# Nanobody variants against a Saprospiraceae DUF4442 domain-containing protein

Target, the DUF4442 domain-containing protein: MAFDRSLAKKLSNPWKFRLWMVKSLPMGLLSGMYIQSLDEQACVVVLKERWWIRNPFGSVFWAVMGMAAELSSGALVFAHAKGRNVKFILVGVEGEFFKKVKGKSYYFCETGSDVLRSIEQIVNPNDTSVVILQVTARDEAGQLLAEFRFRWQLKKPMN

Starting nanobody (both chains numbered sequentially): QVQLQESGGGLVQAGGSLRLSCAASGSTDSPFYMGWYRQAPGKEREQVAGIFRNGTTLYADSVKGRFTISRDNDTVYLQMNSLKPEDTAVYYCAAEIVNRERGGRLDQYWGQGTQVTVSS

Predicted structure:
Amino acid sequence: MAFDRSLAKKLSNPWKFRLWMVKSLPMGLLSGMYIQSLDEQACVVVLKERWWIRNPFGSVFWAVMGMAAELSSGALVFAHAKGRNVKFILVGVEGEFFKKVKGKSYYFCETGSDVLRSIEQIVNPNDTSVVILQVTARDEAGQLLAEFRFRWQLKKPMN
Amino acid sequence: QVQLQESGGGLVQAGGSLRLSCAASGSTDSPFYMGWYRQAPGKEREQVAGIFRNGTTLYADSVKGRFTISRDNDTVYLQMNSLKPEDTAVYYCAAEIVNRERGGRLDQYWGQGTQVTVSS
């Protein structure tokens, strides 16, 4: 069982992703975020600035940034886990913010090999593994805006 | 110890071209991100262009269509065409590497800078 390329293609399709978000993540739909690319190694999420996601200081609200960053890491986990009957849940997050976010921002998670390695470390049913996935937020010029680390717990169900 | 070695700067007439290069060495991990920054006299350092391991590129609006960033393993290149006097600056290479010993935090490394001067 390998990386689910069909799922990755669906999540990267704007129409199919919107349909998925209506049912599964309506706050994501409201934010205007979308997956620009998703492959075995990386996921890139784009967040367009909207007036309704700004904080009172004119920057994108940190929680909306966090949702986009979580999606970049979570989509990568999902695409690796689905074909392997692995469940996953977010158990921790850390972040640092360096510059105000104005306009379009990009959320990069490039640690797909760490996800696969963590899944492979689950030896017995009901055992767990924890992987920390790093995500960077950048503007269109590539300037570092924020850094996140997401702790994902992975588990194979009992059978 | 991670080190970045820049080359390719110099003096050029407006409308001309230059190609900068930067090689990263001394790291066990391939840089997650490599990019170019510039700093003109009296101004703050600004991001010019960047490239990820997967080939995704980002550009400042002021250089779109004129500059092209590319990457071959741990070496990054910046092809600068249609140069203008306002492109005159010290150009710095930067690399970002995920540090597993620091809980996955991002370490940033800088080159020494290379001068680009565009005359009228």
């Amino acid at each position: 069982m390998a990386f689910d390329r069909s799922l990755a293609k669906k999540l990267s399709n704007p129409w199919k992703f919107r349909l998925w978000m209506v049912k599964s993540l309506p706050m994501g739909l409201l934010s205007g975020m979308y997956i620009q690319s998703l492959d075995e190694q990386a996921c890139v999420v784009v967040l367009k600035e909207r007036w309704w996601i700004r904080n009172p200081f004119g920057s994108v609200f940190w929680a909306v940034m966090g949702m986009a960053a979580e999606l970049s890491s979570g989509a990568l986990v999902f695409a690796h886990a689905k074909g392997r009957n692995v469940k996953f849940i977010l158990v921790g997050v850390e972040g640092e913010f360096f510059k105000k976010v104005k306009g379009k921002s990009y959320y990069f998670c490039e640690t797909g090999s760490d996800v696969l390695r963590s899944i492979e470390q689950i030896v017995n049913p009901n055992d767990t593994s924890v992987v920390i996935l790093q995500v960077t937020a950048r503007d269109e010029a590539g300037q570092l805006l924020a850094e996140f680390r997401f702790r994902w717990q992975l588990k194979k169900p009992m059978n | 110890q991670v080190q970045l070695q820049e080359s390719g700067g110099g003096l050029v007439q407006a409308g001309g071209s230059l190609r900068l290069s930067c090689a990263a060495s001394g790291s066990t991990d391939s840089p997650f991100y490599m990019g170019w920054y510039r700093q003109a006299p009296g101004k703050e350092r600004e991001q010019v262009a960047g490239i990820f391991r997967n080939g995704t590129t980002l550009y400042a609006d002021s250089v779109k269509g004129r500059f092209t960033i590319s990457r071959d393993n741990d070496t990054v290149y910046l092809q600068m065409n249609s140069l203008k006097p306002e492109d005159t600056a010290v150009y710095y290479c930067a690399a970002e590497i995920v540090n597993r010993e620091r809980g996955g935090r991002l370490d940033q490394y800088w080159g020494q800078g290379t001068q680009v001067t565009v005359s009228s």

All structures and binding effects described here were predicted computationally, and none was measured.

## 1. F52K

F52K made predicted binding much weaker, and the starting design remained the parent. In CDR2, Phe52 had rested against target Phe108, Glu110 and Arg138. The variant could not be placed reliably, but lysine plausibly sacrificed nonpolar packing and brought a positive charge near that arginine.

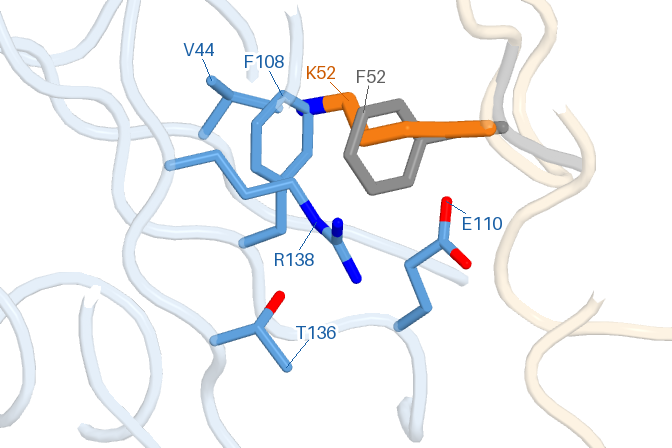
F52K laid onto the parent's pose near target Phe108, Glu110 and Arg138, with the old side chain gray, the new one orange and target residues blue. These views use one predicted model apiece and draw its polar contacts as dashes; the text follows the consensus of the predictions, so the two can differ.

## 2. L58M

Predicted affinity increased with L58M, which became the parent. Like the leucine, CDR2 Met58 touched target Tyr106, Phe108, Arg138, Glu140 and Gly142, although it lost Ala141. Binder Arg105 also lost its salt bridge to target Glu96. Flexible methionine may have fitted better, but the contacts did not explain the gain.

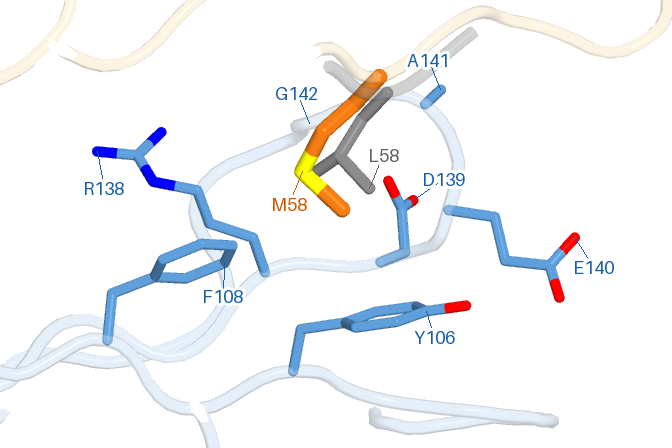
L58M among target Tyr106, Phe108 and Arg138 through Gly142.

## 3. F52M

F52M strengthened predicted binding and was carried forward. Methionine kept the ring's partners, target Phe108, Glu110 and Arg138. Binder Gln47 and Arg53 gained hydrogen bonds to target Ala141 and Glu110, respectively, while binder Tyr33 lost one to target Gly142. A slimmer nonpolar side chain may have let CDR2 settle more favorably.

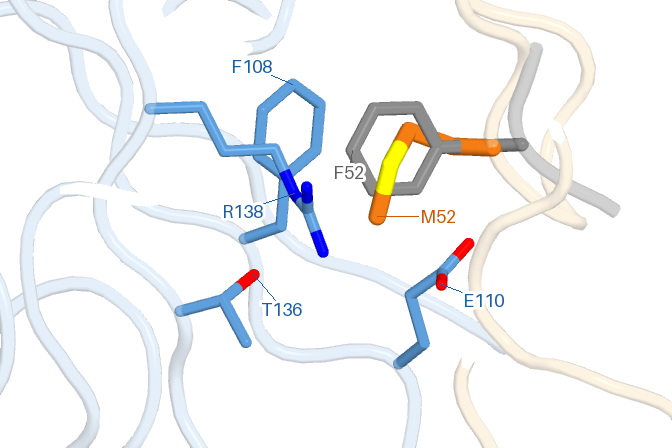
F52M beside target Phe108, Glu110, Thr136 and Arg138.

## 4. Y59L

Y59L left predicted affinity essentially unchanged and was not kept. This CDR2 residue formed a backbone-to-backbone hydrogen bond with target Glu140 both before and after, which probably explains why the ring was dispensable.

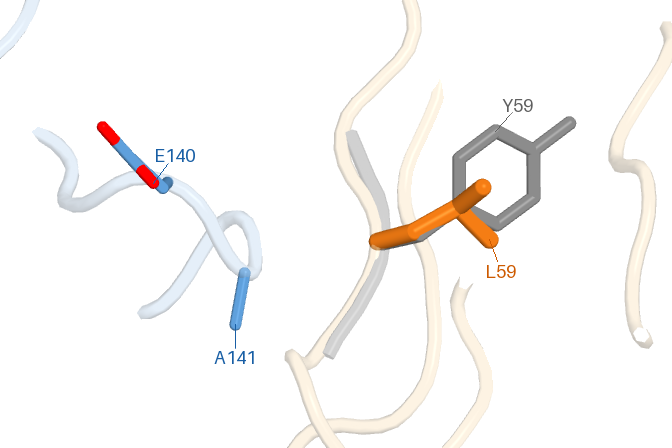
Y59L near target Glu140 and Ala141.

## 5. F32K/M52I/V98T

Predicted affinity fell sharply with F32K/M52I/V98T, so the parent stood. In CDR1, Lys32 traded packing against target Glu110 and Thr111 for a hydrogen bond to Gln134, which CDR3 Thr98 now only grazed. Binder Ile52 kept methionine's partners, but neighboring Arg53 lost its hydrogen bonds to target Glu110. Loosening around that glutamate may have mattered, though no swap was isolated.

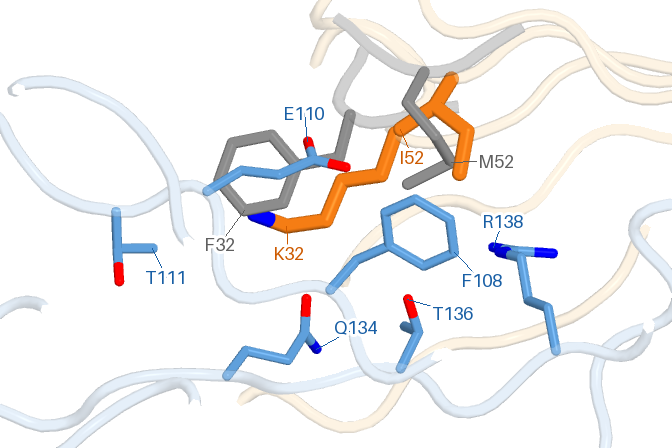
M52I and F32K with target Phe108, Glu110, Thr111, Gln134 and Arg138.

## 6. E96D

With E96D, predicted binding was about as strong as before, and the parent was retained. The shorter CDR3 acid still formed a salt bridge with target Arg138, suggesting that either length could serve.

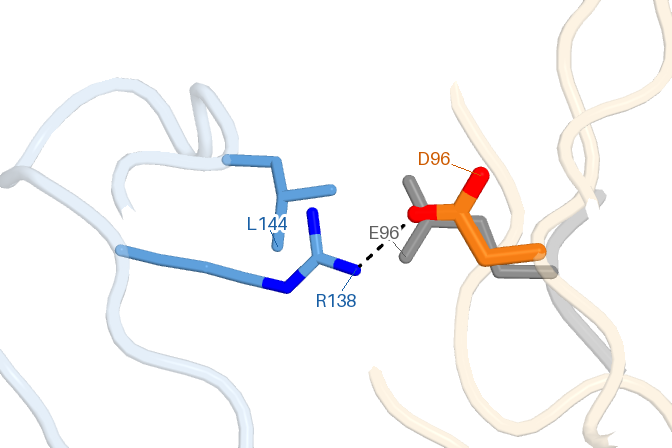
E96D near target Arg138 and Leu144.

## 7. Y33G/R53K/L106P

Y33G/R53K/L106P greatly weakened predicted binding and was dropped. Glycine removed nearly all of binder Tyr33's packing against target Arg138, and Lys53 kept only one of arginine's hydrogen bonds to target Glu110. In CDR3, Pro106, which has no amide hydrogen, lost the backbone hydrogen bond to target Glu147. Any of these losses could have contributed.

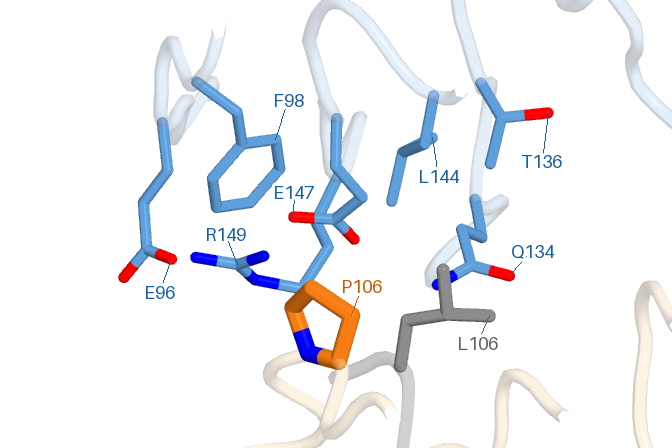
L106P with target Phe98, Gln134, Leu144 and Glu147.

## 8. G104A

G104A had little effect on predicted affinity and was not adopted. CDR3 Gly104 had only skimmed target Gln134, Glu147 and Arg149. Alanine reached target Ile132, but this small nonpolar contact apparently added little.

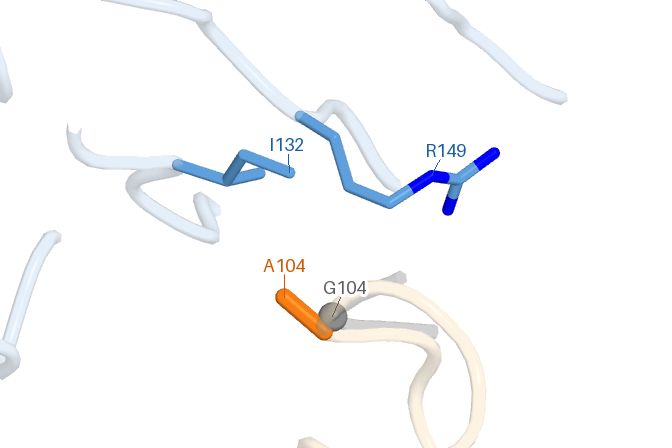
G104A near target Ile132 and Arg149.

## 9. Y33E/M58L/R100Y

Predicted binding was far weaker for Y33E/M58L/R100Y, leaving the parent in place. No dependable pose emerged. The swaps removed the binder's aromatic ring at target Arg138, reversed the favorable L58M and took away the charge that paired CDR3 Arg100 with target Asp114. Their effects could not be separated.

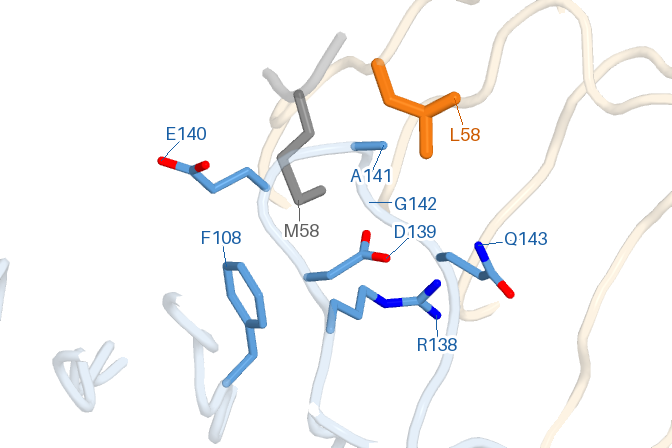
M58L beside target Phe108 and Arg138 through Gln143.

## 10. G50A/Y59L/V98I

G50A/Y59L/V98I increased predicted affinity and became the parent. CDR2 Ala50 lay lightly against target Ala141 and Gly142, Leu59 kept the backbone bond to target Glu140, and Ile98, like valine, packed against target Gln134. Binder Met58 regained contact with target Glu140. Since Y59L alone had been neutral, the added nonpolar bulk at 50 or 98 may have helped, though neither was tested alone.

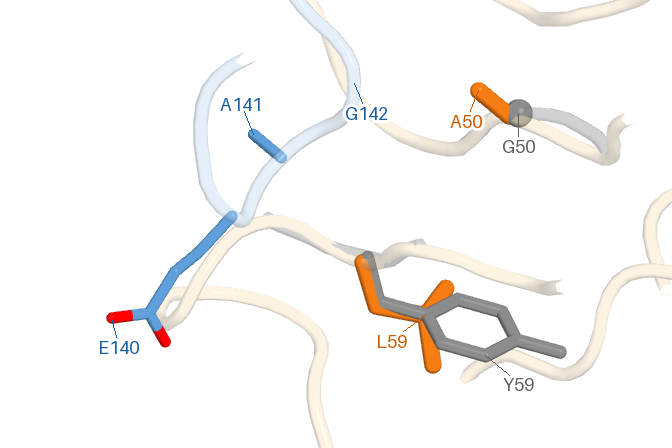
Y59L and G50A next to target Glu140, Ala141 and Gly142.

## 11. E96D/R105K/L106E

E96D/R105K/L106E caused a large decrease in predicted affinity and was discarded. Binder Asp96 and Lys105 preserved the salt bridges to target Arg138 and Glu96, respectively. Binder Glu106, however, lost leucine's packing on target Leu144 and Glu147, along with the backbone hydrogen bond, and placed its charge near Glu147. That made L106E the likeliest cause, although it was not isolated.

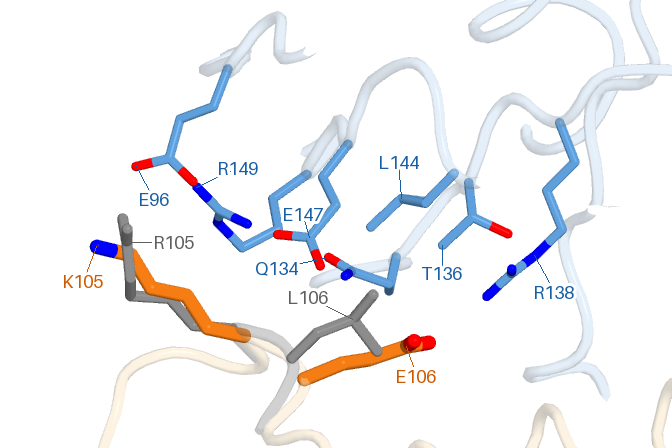
L106E and R105K with target Glu96, Gln134, Leu144, Glu147 and Arg149.

## 12. Y33I

Y33I gave much weaker predicted binding, and the parent was kept. Isoleucine still touched target Arg138, but binder Met58 lost contact with that arginine, and binder Arg53 lost its hydrogen bond to the target Glu110 backbone. A branched aliphatic group was apparently a poor substitute for tyrosine's flat ring in this CDR1 position.

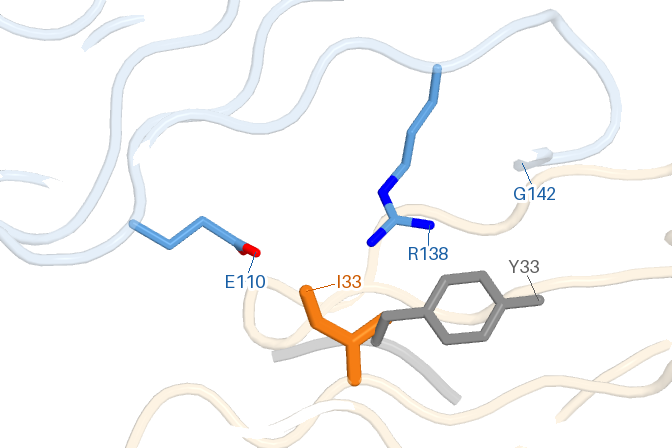
Y33I with target Glu110, Arg138 and Gly142.

## 13. G104A

On the newer parent, G104A again left predicted affinity about level and was set aside. Alanine once more touched target Ile132, with no other contacts gained or lost.

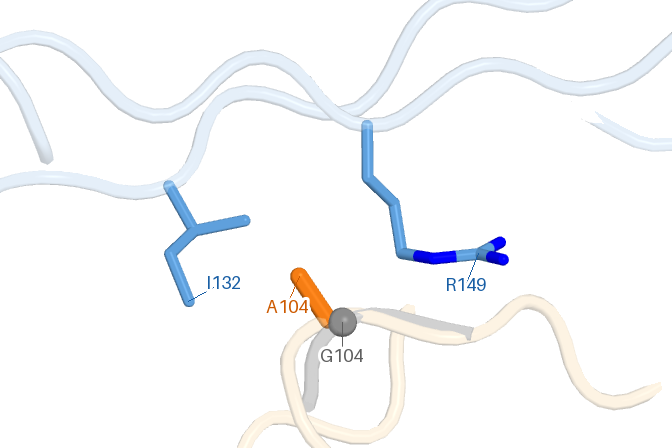
G104A beside target Ile132 and Arg149.

## 14. G104D

Predicted binding changed little with G104D, which was not carried forward. Aspartate touched target Ile132 and approached the like-charged target Asp114, while binder Leu106 lost packing on target Leu144 and Glu147. Tolerance of both alanine and aspartate suggested that position 104 was peripheral.

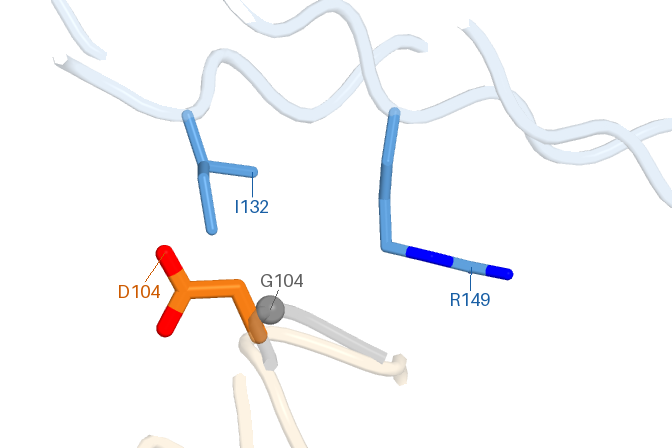
G104D near target Ile132 and Arg149.

## 15. Y33W

Predicted affinity dropped steeply with Y33W, so tyrosine was retained. Tryptophan packed against target Arg138 and added a hydrogen bond to the target Gly142 backbone. However, binder Met58 lost contact with Arg138, and binder Leu59 lost its backbone bond to target Glu140. The larger ring may have displaced CDR2, implying that shape mattered here as well as aromaticity.

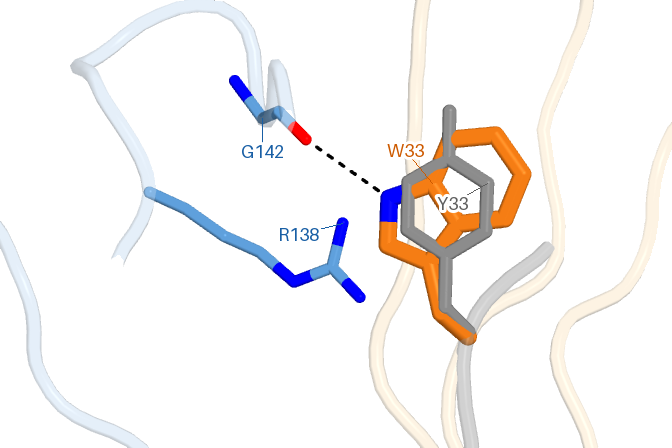
Y33W with target Arg138 and Gly142.

## 16. M52R

M52R weakened predicted binding greatly and was not kept. Methionine had packed against target Phe108, Glu110 and Arg138, whereas the variant had no reliable pose. As with lysine, a positive charge seemed unsuited to this pocket despite the nearby glutamate.

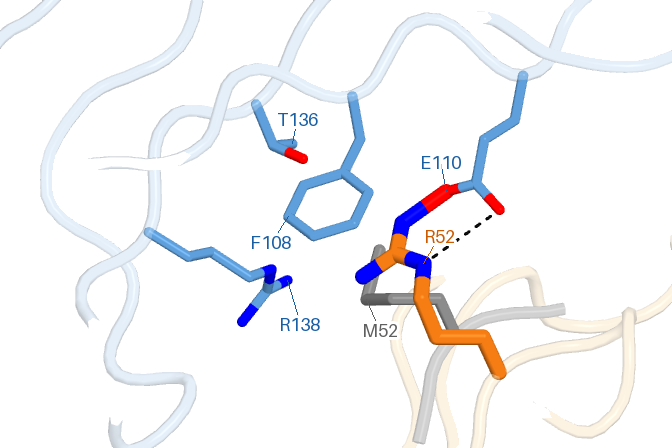
M52R among target Phe108, Glu110, Thr136 and Arg138.

## 17. E96H/R105H/L106P

E96H/R105H/L106P reduced predicted affinity substantially, and the parent stood. The complex could not be modelled with confidence. Mostly uncharged histidines would be expected to weaken the salt bridges to target Arg138 and Glu96, and proline could not donate the backbone hydrogen bond to target Glu147.

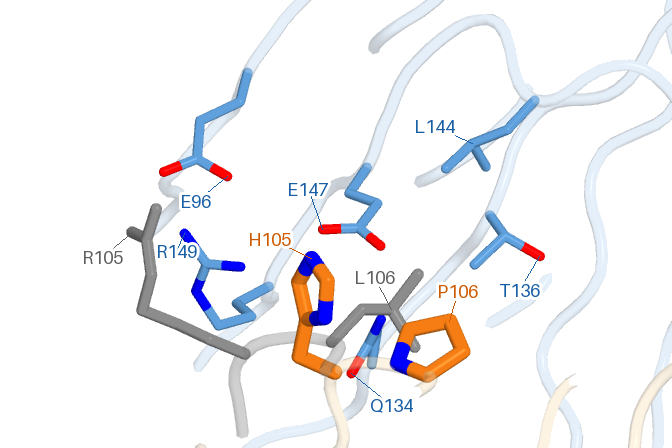
R105H and L106P with target Glu96, Leu144, Glu147 and Arg149.

## 18. F32K/M58D/L106M

Predicted binding was much weaker with F32K/M58D/L106M, which was also dropped. In the parent, Phe32 touched target Thr111, Met58 spanned target Phe108, Arg138 and the Glu140 loop, and Leu106 lay on target Gln134, Leu144 and Glu147. No trustworthy pose was obtained. Burying aspartate near Glu140 may have been costly, but the other swaps could have contributed.

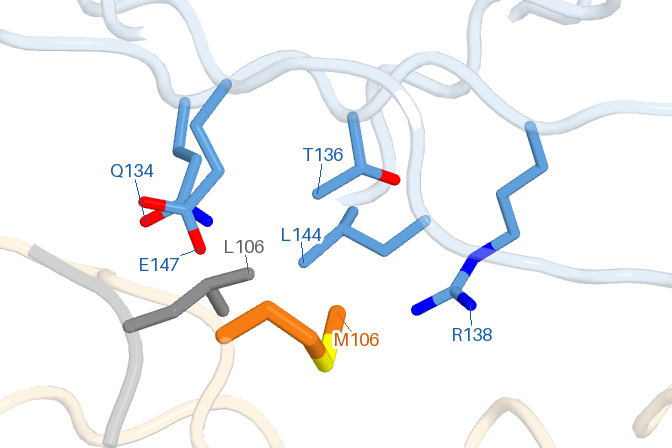
L106M with target Gln134, Leu144 and Glu147.

## Final design and target preferences

The best design was variant 10, carrying G50A/F52M/L58M/Y59L/V98I relative to the start. Its interface was modelled confidently, and its predicted binding was much stronger than the starting nanobody's.

Final sequence: QVQLQESGGGLVQAGGSLRLSCAASGSTDSPFYMGWYRQAPGKEREQVAAIMRNGTTMLADSVKGRFTISRDNDTVYLQMNSLKPEDTAVYYCAAEIINRERGGRLDQYWGQGTQVTVSS

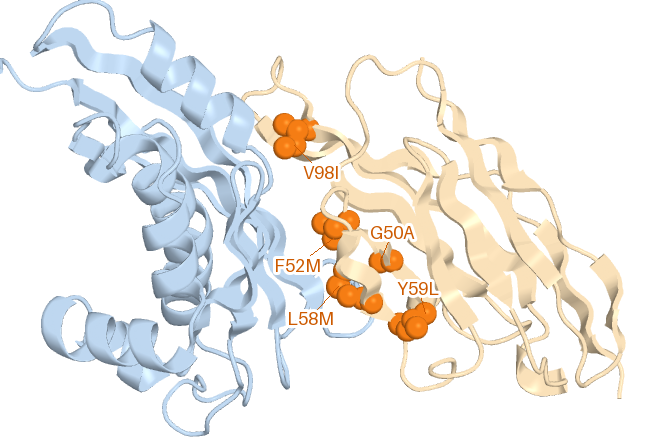
The final complex, with the target pale blue, the binder pale orange and side chains that differ from the start shown as orange spheres.

The predictions favored uncharged packing around target Phe108 and Arg138, supplied by tyrosine at binder position 33 and flexible methionines at 52 and 58. Around this core, the best design paired an acid at 96 with target Arg138, and Lys64, Arg100 and Arg105 with target Glu140, Asp114 and Glu96, respectively. Binder Arg53 and Asn54 hydrogen-bonded to target Glu110, nonpolar Ile98 and Leu106 covered target Gln134, and the backbones of 59 and 106 bonded to target Glu140 and Glu147. Positions 59 and 104 tolerated the side chains tried.

The predictions argued most clearly against a positive charge at binder position 52 and against isoleucine or tryptophan at 33. Lysine at 32, aspartate at 58 and proline or glutamate at 106 also appeared unfavorable, but only in combination with other swaps.